A lone tryptophan, set on a strand amid a surface rich in aspartate and glutamate, marks the binding site on this DUF7716 domain-containing protein from Pseudomonas. The starting design is an arginine-rich minibinder of 71 residues with two helices. All structures and outcomes here are predictions from a model, untested at the bench.

Target sequence: MSTSDKGEIMQTFNGFEALLRHVDRLPETGWIFVEGNGDFESPSSIMAATYYLADTEVEEITLEKSKRTFVEAPTLQDIVSTLDLRPTTQQVSDYIEAVIYYRVNDDFLD

Starting binder: QRRIRRRARRRRRRNLERRLEIYMFLLYQFDIVAAASGGDGDPDARRIRRFLLRQIRYYLKRILRFLRRRQ

Predicted complex (target, then binder):
Amino acid sequence: MSTSDKGEIMQTFNGFEALLRHVDRLPETGWIFVEGNGDFESPSSIMAATYYLADTEVEEITLEKSKRTFVEAPTLQDIVSTLDLRPTTQQVSDYIEAVIYYRVNDDFLD
Amino acid sequence: QRRIRRRARRRRRRNLERRLEIYMFLLYQFDIVAAASGGDGDPDARRIRRFLLRQIRYYLKRILRFLRRRQ
Repeated sequence: MSTSDKGEIMQTFNGFEALLRHVDRLPETGWIFVEGNGDFESPSSIMAATYYLADTEVEEITLEKSKRTFVEAPTLQDIVSTLDLRPTTQQVSDYIEAVIYYRVNDDFLD
Repeated sequence: QRRIRRRARRRRRRNLERRLEIYMFLLYQFDIVAAASGGDGDPDARRIRRFLLRQIRYYLKRILRFLRRRQ
């Protein structure tokens, strides 16, 4: 069953690095979800987690029943864009730190 | 920079407000159905309502925190 990009109900990303590689193609709205059975407050858990992105808002509401919201898709784009303005080369760990900061503080790590 | 941050702020506010509106609508619809059914004793119904309220509080907190940082 060839369920091309037009037919996909949900995208899955194994690990934070896979999610980062997709960041430029994230929608302007909606949530990134993570498995509901972890705490995802440590860098190692964030690095290894499985992330989900639904195609429609209705599917997101359904996902929110069993998966946990991680950050909004445009929020991750904002976090990445903010870090990419730094003069130094950013590592995956820098993006993870910024995500943790945002989830705790509702604010960007500058 | 300033243009990027301004656009990001507008986008975030719009997205948070949209999700809040959805959950408020869902709670409104849920309460209509519950009133017509005459029962709020169903544990599944209570669980669903608590979830909807949690979502509303979450998005309200996000919006309020976002607005306070703009002071």

At the outset, arginines on the binder's first helix pair with target Glu57, Glu60, Glu64, Asp78 and Asp110, and those on the second with target Asp106 and Asp107. Binder Ile22 and Tyr23 rest against target Ile61. Each mutant makes one or more swaps in the template, the best binder so far, and is compared with it.

## Mutant 1: Ala8Met

Ala8, on the binder's first helix, only grazes target Asp78. With methionine there, computed binding goes up, and this mutant becomes the template.

Met8 lies against target Asp78, probably filling space that alanine cannot reach. The binder also shifts: its Ile4 meets target Leu85, while its Arg18 loses target Glu57.

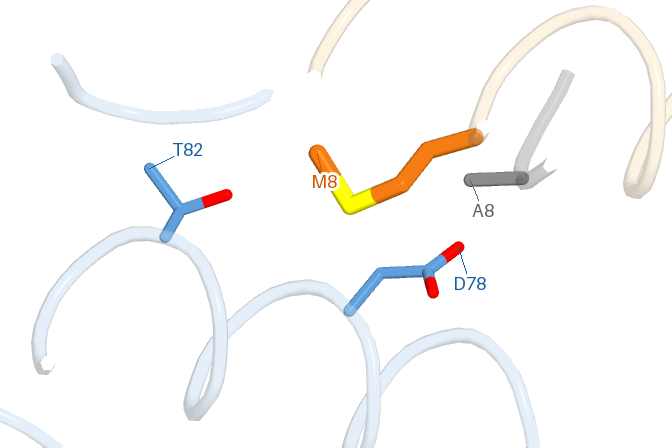
Ala8Met beside target Asp78 and Thr82, with the old side chain gray, the new one orange and target residues blue. These views use one predicted model apiece and draw its polar contacts as dashes; only those that persist from model to model count as bonds in the text.

## Mutant 2: Ile22Leu

Further along the first helix, Ile22 leans on target Glu57. Swapping it for leucine sends computed binding down, so the template stays.

The mutant cannot be placed reliably on the target. The two residues are the same size but branch differently, so shape may matter here.

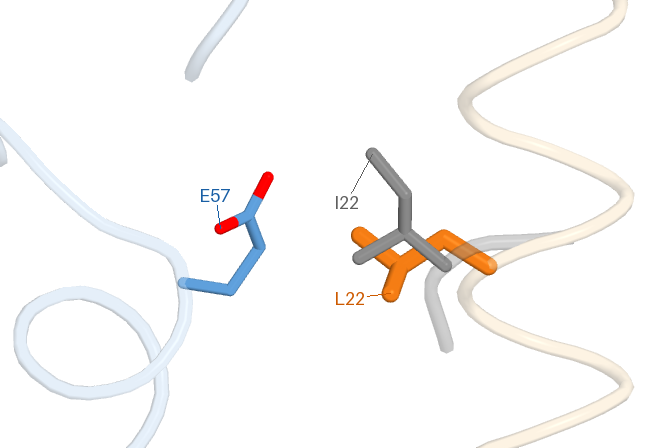
Ile22Leu next to target Glu57.

## Mutant 3: Arg69Leu

Leucine replaces Arg69, which forms a salt bridge from the end of the second helix to target Asp107. Computed binding holds about level, and the swap is not kept.

Leu69 finds no lasting partner, but binder Lys61 gains a salt bridge to target Asp106, which may offset the loss.

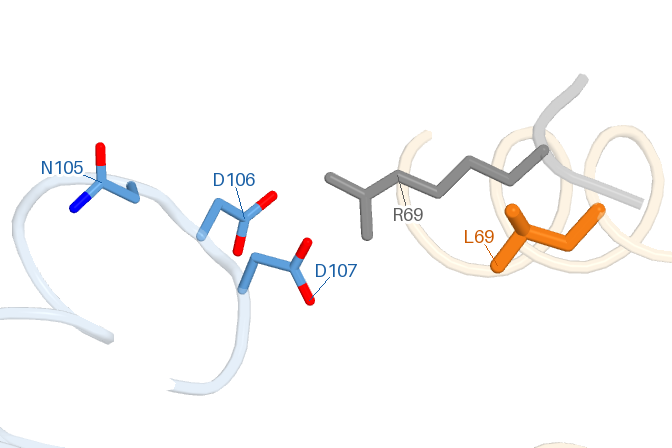
Arg69Leu with target Asn105, Asp106 and Asp107.

## Mutant 4: Arg5Leu, Arg19His, Phe51Trp

On the first helix, Arg5 pairs with target Asp110, while Arg19 pairs with target Glu57 and Glu60 and touches Thr29 and Gly30. Phe51, on the second, lies against target Ile61 and Glu64. Computed binding goes up, and all three swaps enter the template.

Leu5 hardly reaches target Asp110. His19 nestles among target Thr29, Glu72 and Pro74 and hydrogen-bonds to the Gly30 backbone, while the larger Trp51 extends its cover to target Glu60. Binder Arg12 also engages target Asp106. A closer fit may outweigh the lost salt bridges, though no single swap can be credited.

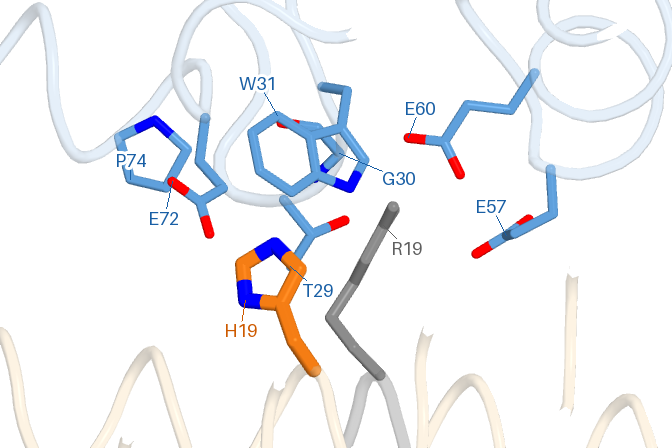
Arg19His among target Thr29, Gly30, Trp31, Glu57, Glu60, Glu72 and Pro74.

## Mutant 5: Ile4Ser, Ile48Leu

Binder Ile4 brushes target Leu85, and Ile48, on the second helix, sits against target Ile61. Together the swaps take computed binding far down, and both are discarded.

No dependable pose emerges. Serine removes hydrophobic bulk and is less suited to helices, while leucine reshapes a packing contact; either could be responsible.

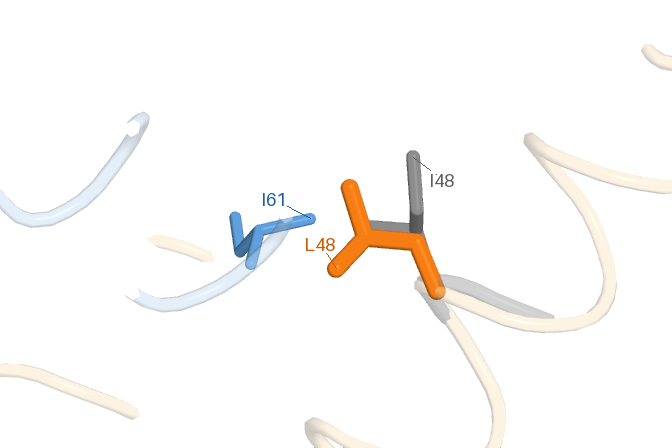
Ile48Leu by target Ile61, with the mutant laid onto the template's pose.

## Mutant 6: Met8Lys, Arg12His, Arg47His

Met8 touches target Asp78 and Phe108. Arg12 lies across target Tyr102, Asp106 and Phe108, pairing with the aspartate. Arg47, on the second helix, pairs with target Glu64 but sits near the like charge of target Lys65. Computed binding goes down, leaving the template unchanged.

Lys8 moves to target Thr82, and His12 and His47 make hydrogen bonds to the acids that the arginines had bridged. Weaker charge pairing or the loss of methionine's packing could explain the drop.

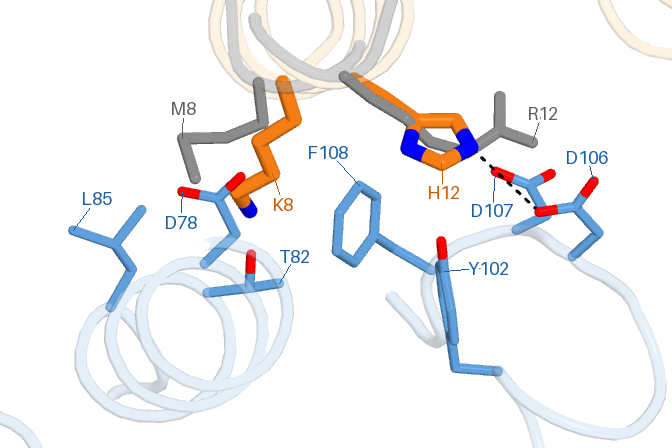
Arg12His and Met8Lys with target Asp78, Thr82, Leu85, Tyr102, Asp106, Asp107 and Phe108.

## Mutant 7: Ile22Leu

Leucine is tried again, in a template where Ile22 now rests on target Thr29. Computed binding goes down steeply, and isoleucine stays.

Once more the binder's placement is uncertain. A loss in two backgrounds strengthens the inference that isoleucine's branching, close to the backbone, suits this position.

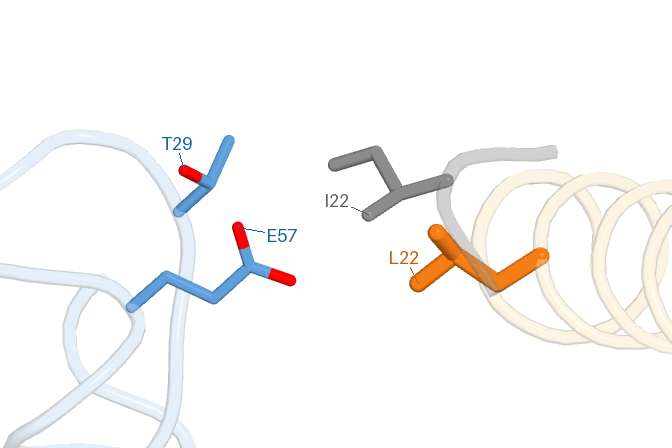
Ile22Leu near target Thr29 and Glu57.

## Mutant 8: His19Gly, Gln55Leu

His19 contacts target Thr29, Gly30, Glu72 and Pro74, while second-helix Gln55 hydrogen-bonds to Trp31, the target's tryptophan. With both replaced, computed binding goes down, and neither swap is kept.

Gly19 holds no stable contact. Leu55 touches target Trp31, but its side chain cannot hydrogen-bond, and binder Arg12 loses its salt bridge to target Asp106. These losses plausibly contribute, as may glycine's tendency to loosen helices.

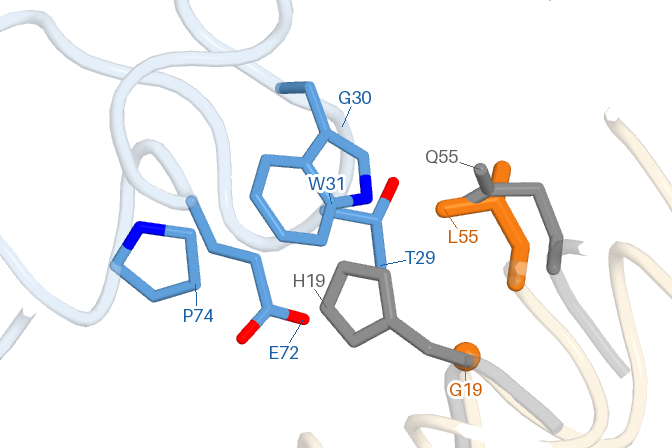
His19Gly and Gln55Leu with target Thr29, Gly30, Trp31, Glu72 and Pro74.

## Mutant 9: Arg12Leu, Leu26Tyr, Arg47Glu

Arg12 and Arg47 pair with target Asp106 and Glu64 respectively, and first-helix Leu26 meets target Glu57. The combination brings computed binding down, so the template stands.

Leu12 keeps the target's Tyr102 and Phe108 but gives up Asp106. Tyr26 still meets target Glu57, and Glu47 pairs with target Lys65. That new salt bridge apparently cannot cover the losses, which include binder Tyr59's hold on target Glu72.

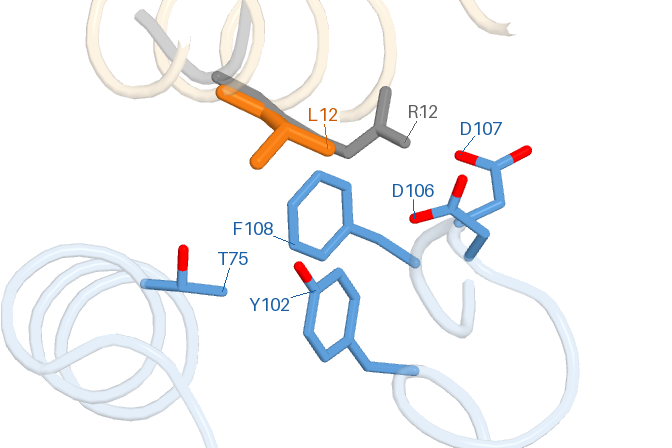
Arg12Leu with target Thr75, Tyr102, Asp106, Asp107 and Phe108.

## Mutant 10: Leu5Ile, Arg65Met

Leu5 skims target Asp110, and second-helix Arg65 forms a salt bridge with target Asp106. Computed binding goes down sharply, and the pair is set aside.

The model finds no convincing placement. Removing a positive charge beside target Asp106 is a plausible cause, but the swap at binder position 5 cannot be excluded.

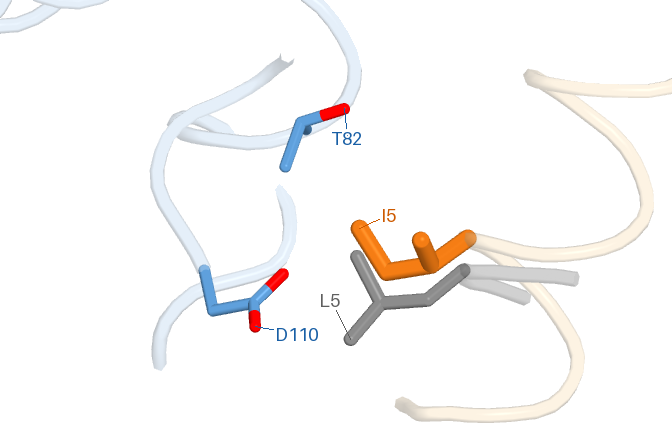
Leu5Ile near target Thr82 and Asp110.

## Mutant 11: Arg18Met

In the first helix, Arg18 pairs with target Glu28 and lies along target Thr29. Methionine drives computed binding far down and is not adopted.

There is no trustworthy pose to inspect. Methionine is long and flexible but neutral, which suggests that the charge matters.

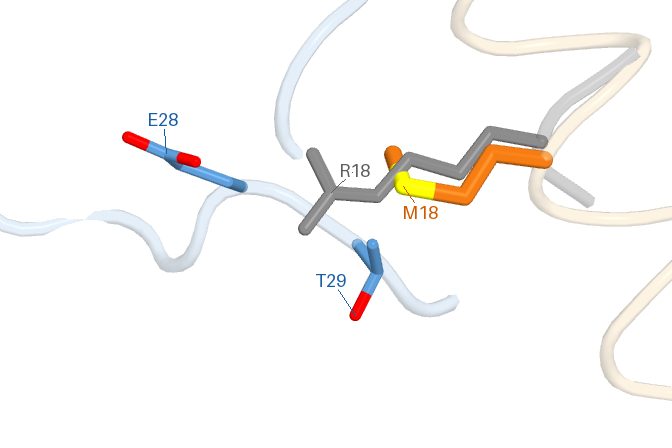
Arg18Met beside target Glu28 and Thr29.

## Mutant 12: Arg18Trp

The same arginine, facing target Glu28 and Thr29, now becomes tryptophan. Computed binding again goes down by a wide margin, and Arg18 remains.

This complex is also unresolved. Neither a flexible chain nor a broad ring substitutes for arginine, consistent with a need for positive charge near the target's acids.

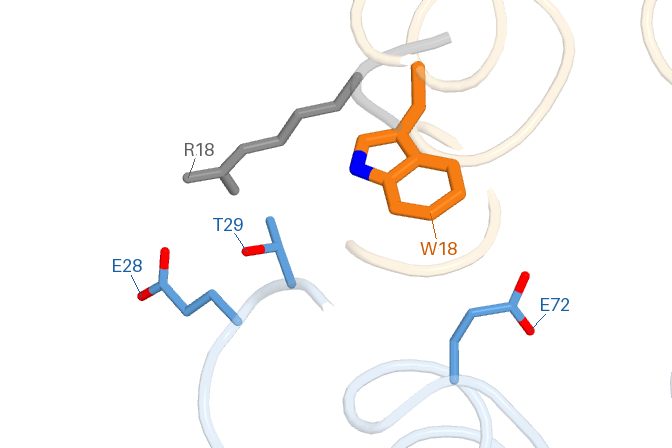
Arg18Trp, laid onto the template's pose, with target Glu28, Thr29 and Glu72.

## Mutant 13: Arg12Lys, Tyr58Phe

Arg12 hydrogen-bonds to target Tyr102, pairs with Asp106 and touches Phe108. Tyr58, on the binder's second helix, rests on target Trp31. Computed binding goes up greatly, making this the new template.

Lys12 drops the hydrogen bond to target Tyr102 but keeps the packing, along with the salt bridge and backbone hydrogen bond to target Asp106. Phe58 only grazes target Trp31. The binder shifts, bringing its Leu5 and Arg9 onto target Phe108 and drawing its His19 off target Thr29. The smaller lysine may permit this seating, though this mutant alone cannot separate the swaps.

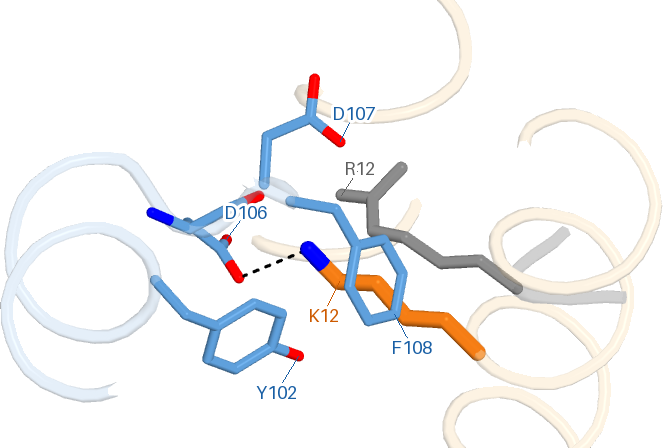
Arg12Lys with target Tyr102, Asp106, Asp107 and Phe108.

## Mutant 14: Leu5Asn, Ile22Val, Leu26Val

Along the first helix, Leu5 now covers target Phe108, Ile22 meets target Glu57 and Ile61, and Leu26 also meets target Ile61. These swaps pull computed binding far down, and none is retained.

Asn5 and Val22 make only glancing contact with target Asp110 and Glu57 respectively, and Val26 has no regular partner. Binder Arg18 loses its salt bridge to target Glu57. Shorter or more polar side chains probably leave the target's hydrophobic spots poorly covered.

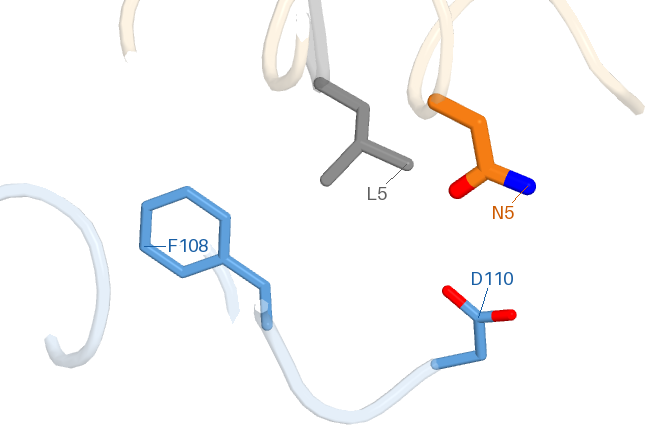
Leu5Asn near target Phe108 and Asp110.

## Mutant 15: Lys12Arg

Lys12, lodged against target Tyr102, Asp106 and Phe108, returns to arginine while binder Phe58 stays. Computed binding goes down heavily, so lysine is kept.

No reliable pose is found. The reversal shows that the predicted gain in mutant 13 depends on lysine, since Tyr58Phe alone does not deliver it. The contacts do not explain why arginine, accommodated earlier, fares so poorly here.

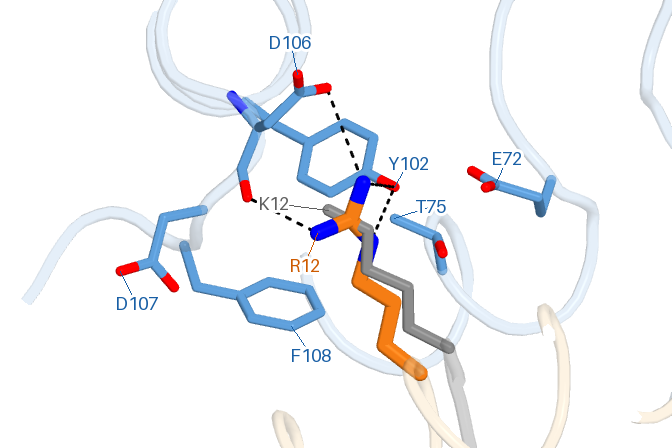
Lys12Arg with target Glu72, Thr75, Tyr102, Asp106, Asp107 and Phe108.

## Mutant 16: Lys12Arg, Ile22Leu

Arginine replaces the lysine paired with target Asp106, and leucine replaces the isoleucine on target Glu57 and Ile61. Computed binding goes far down, and the template holds.

The binder again lacks a clear placement. Each swap has been harmful alone, and neither appears to rescue the other.

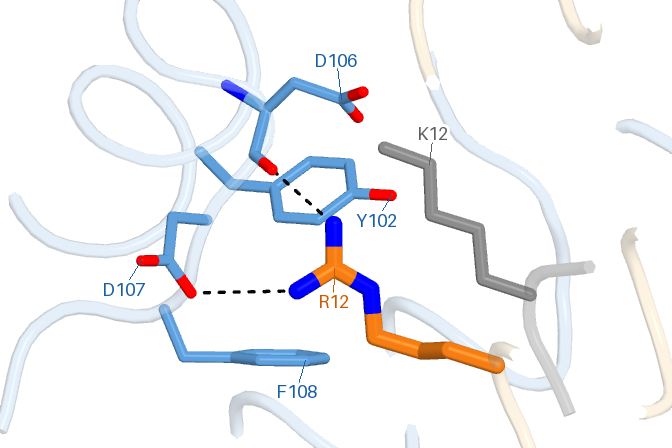
Lys12Arg beside target Tyr102, Asp106, Asp107 and Phe108.

## What the target wants

The best design is mutant 13, with computed binding far above the start. It carries Arg5Leu, Ala8Met, Arg12Lys, Arg19His, Phe51Trp and Tyr58Phe, and its interface is predicted with confidence.

Final binder: QRRILRRMRRRKRRNLERHLEIYMFLLYQFDIVAAASGGDGDPDARRIRRWLLRQIRFYLKRILRFLRRRQ

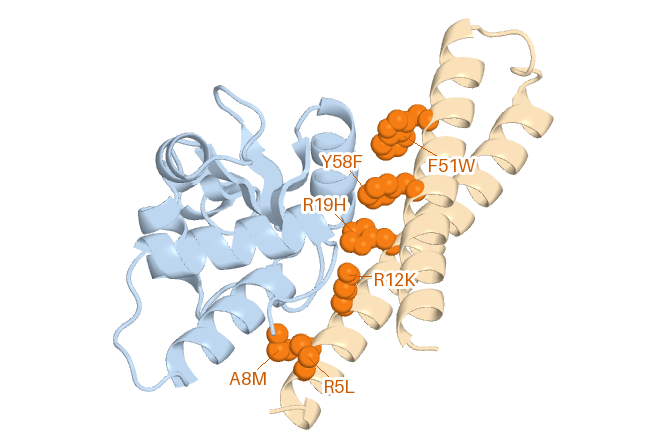
The final complex, with the target pale blue, the binder pale orange and side chains that differ from the start as orange spheres.

The predictions favor well-placed positive charges against this acidic surface. The clearest cases are binder Lys12, against target Tyr102, Asp106 and Phe108, and binder Arg18, which ends up paired with target Glu57 and Glu60. Binder Arg62 and Arg65 also reach target Asp106, whereas binder Arg69 seems dispensable in the early template where it is swapped.

They also favor fitted hydrophobic side chains, notably binder Met8 against target Asp78, Thr82 and Phe108, and binder Ile22 against target Glu57 and Ile61. Other choices have support only from combined swaps: binder Leu5 on target Phe108, binder Leu26 and Trp51 on target Ile61, and binder His19 on target Gly30 and Trp31. Binder Tyr23, Gln55 and Tyr59 supply hydrogen bonds to target Glu64.

In the binder, the predictions argue against leucine at position 22, hydrophobic replacements at 18, and arginine at 12 alongside Phe58. More tentatively, they discourage glycine at 19, loss of charge at 12 or 65, and smaller or more polar side chains at 5, 22 and 26.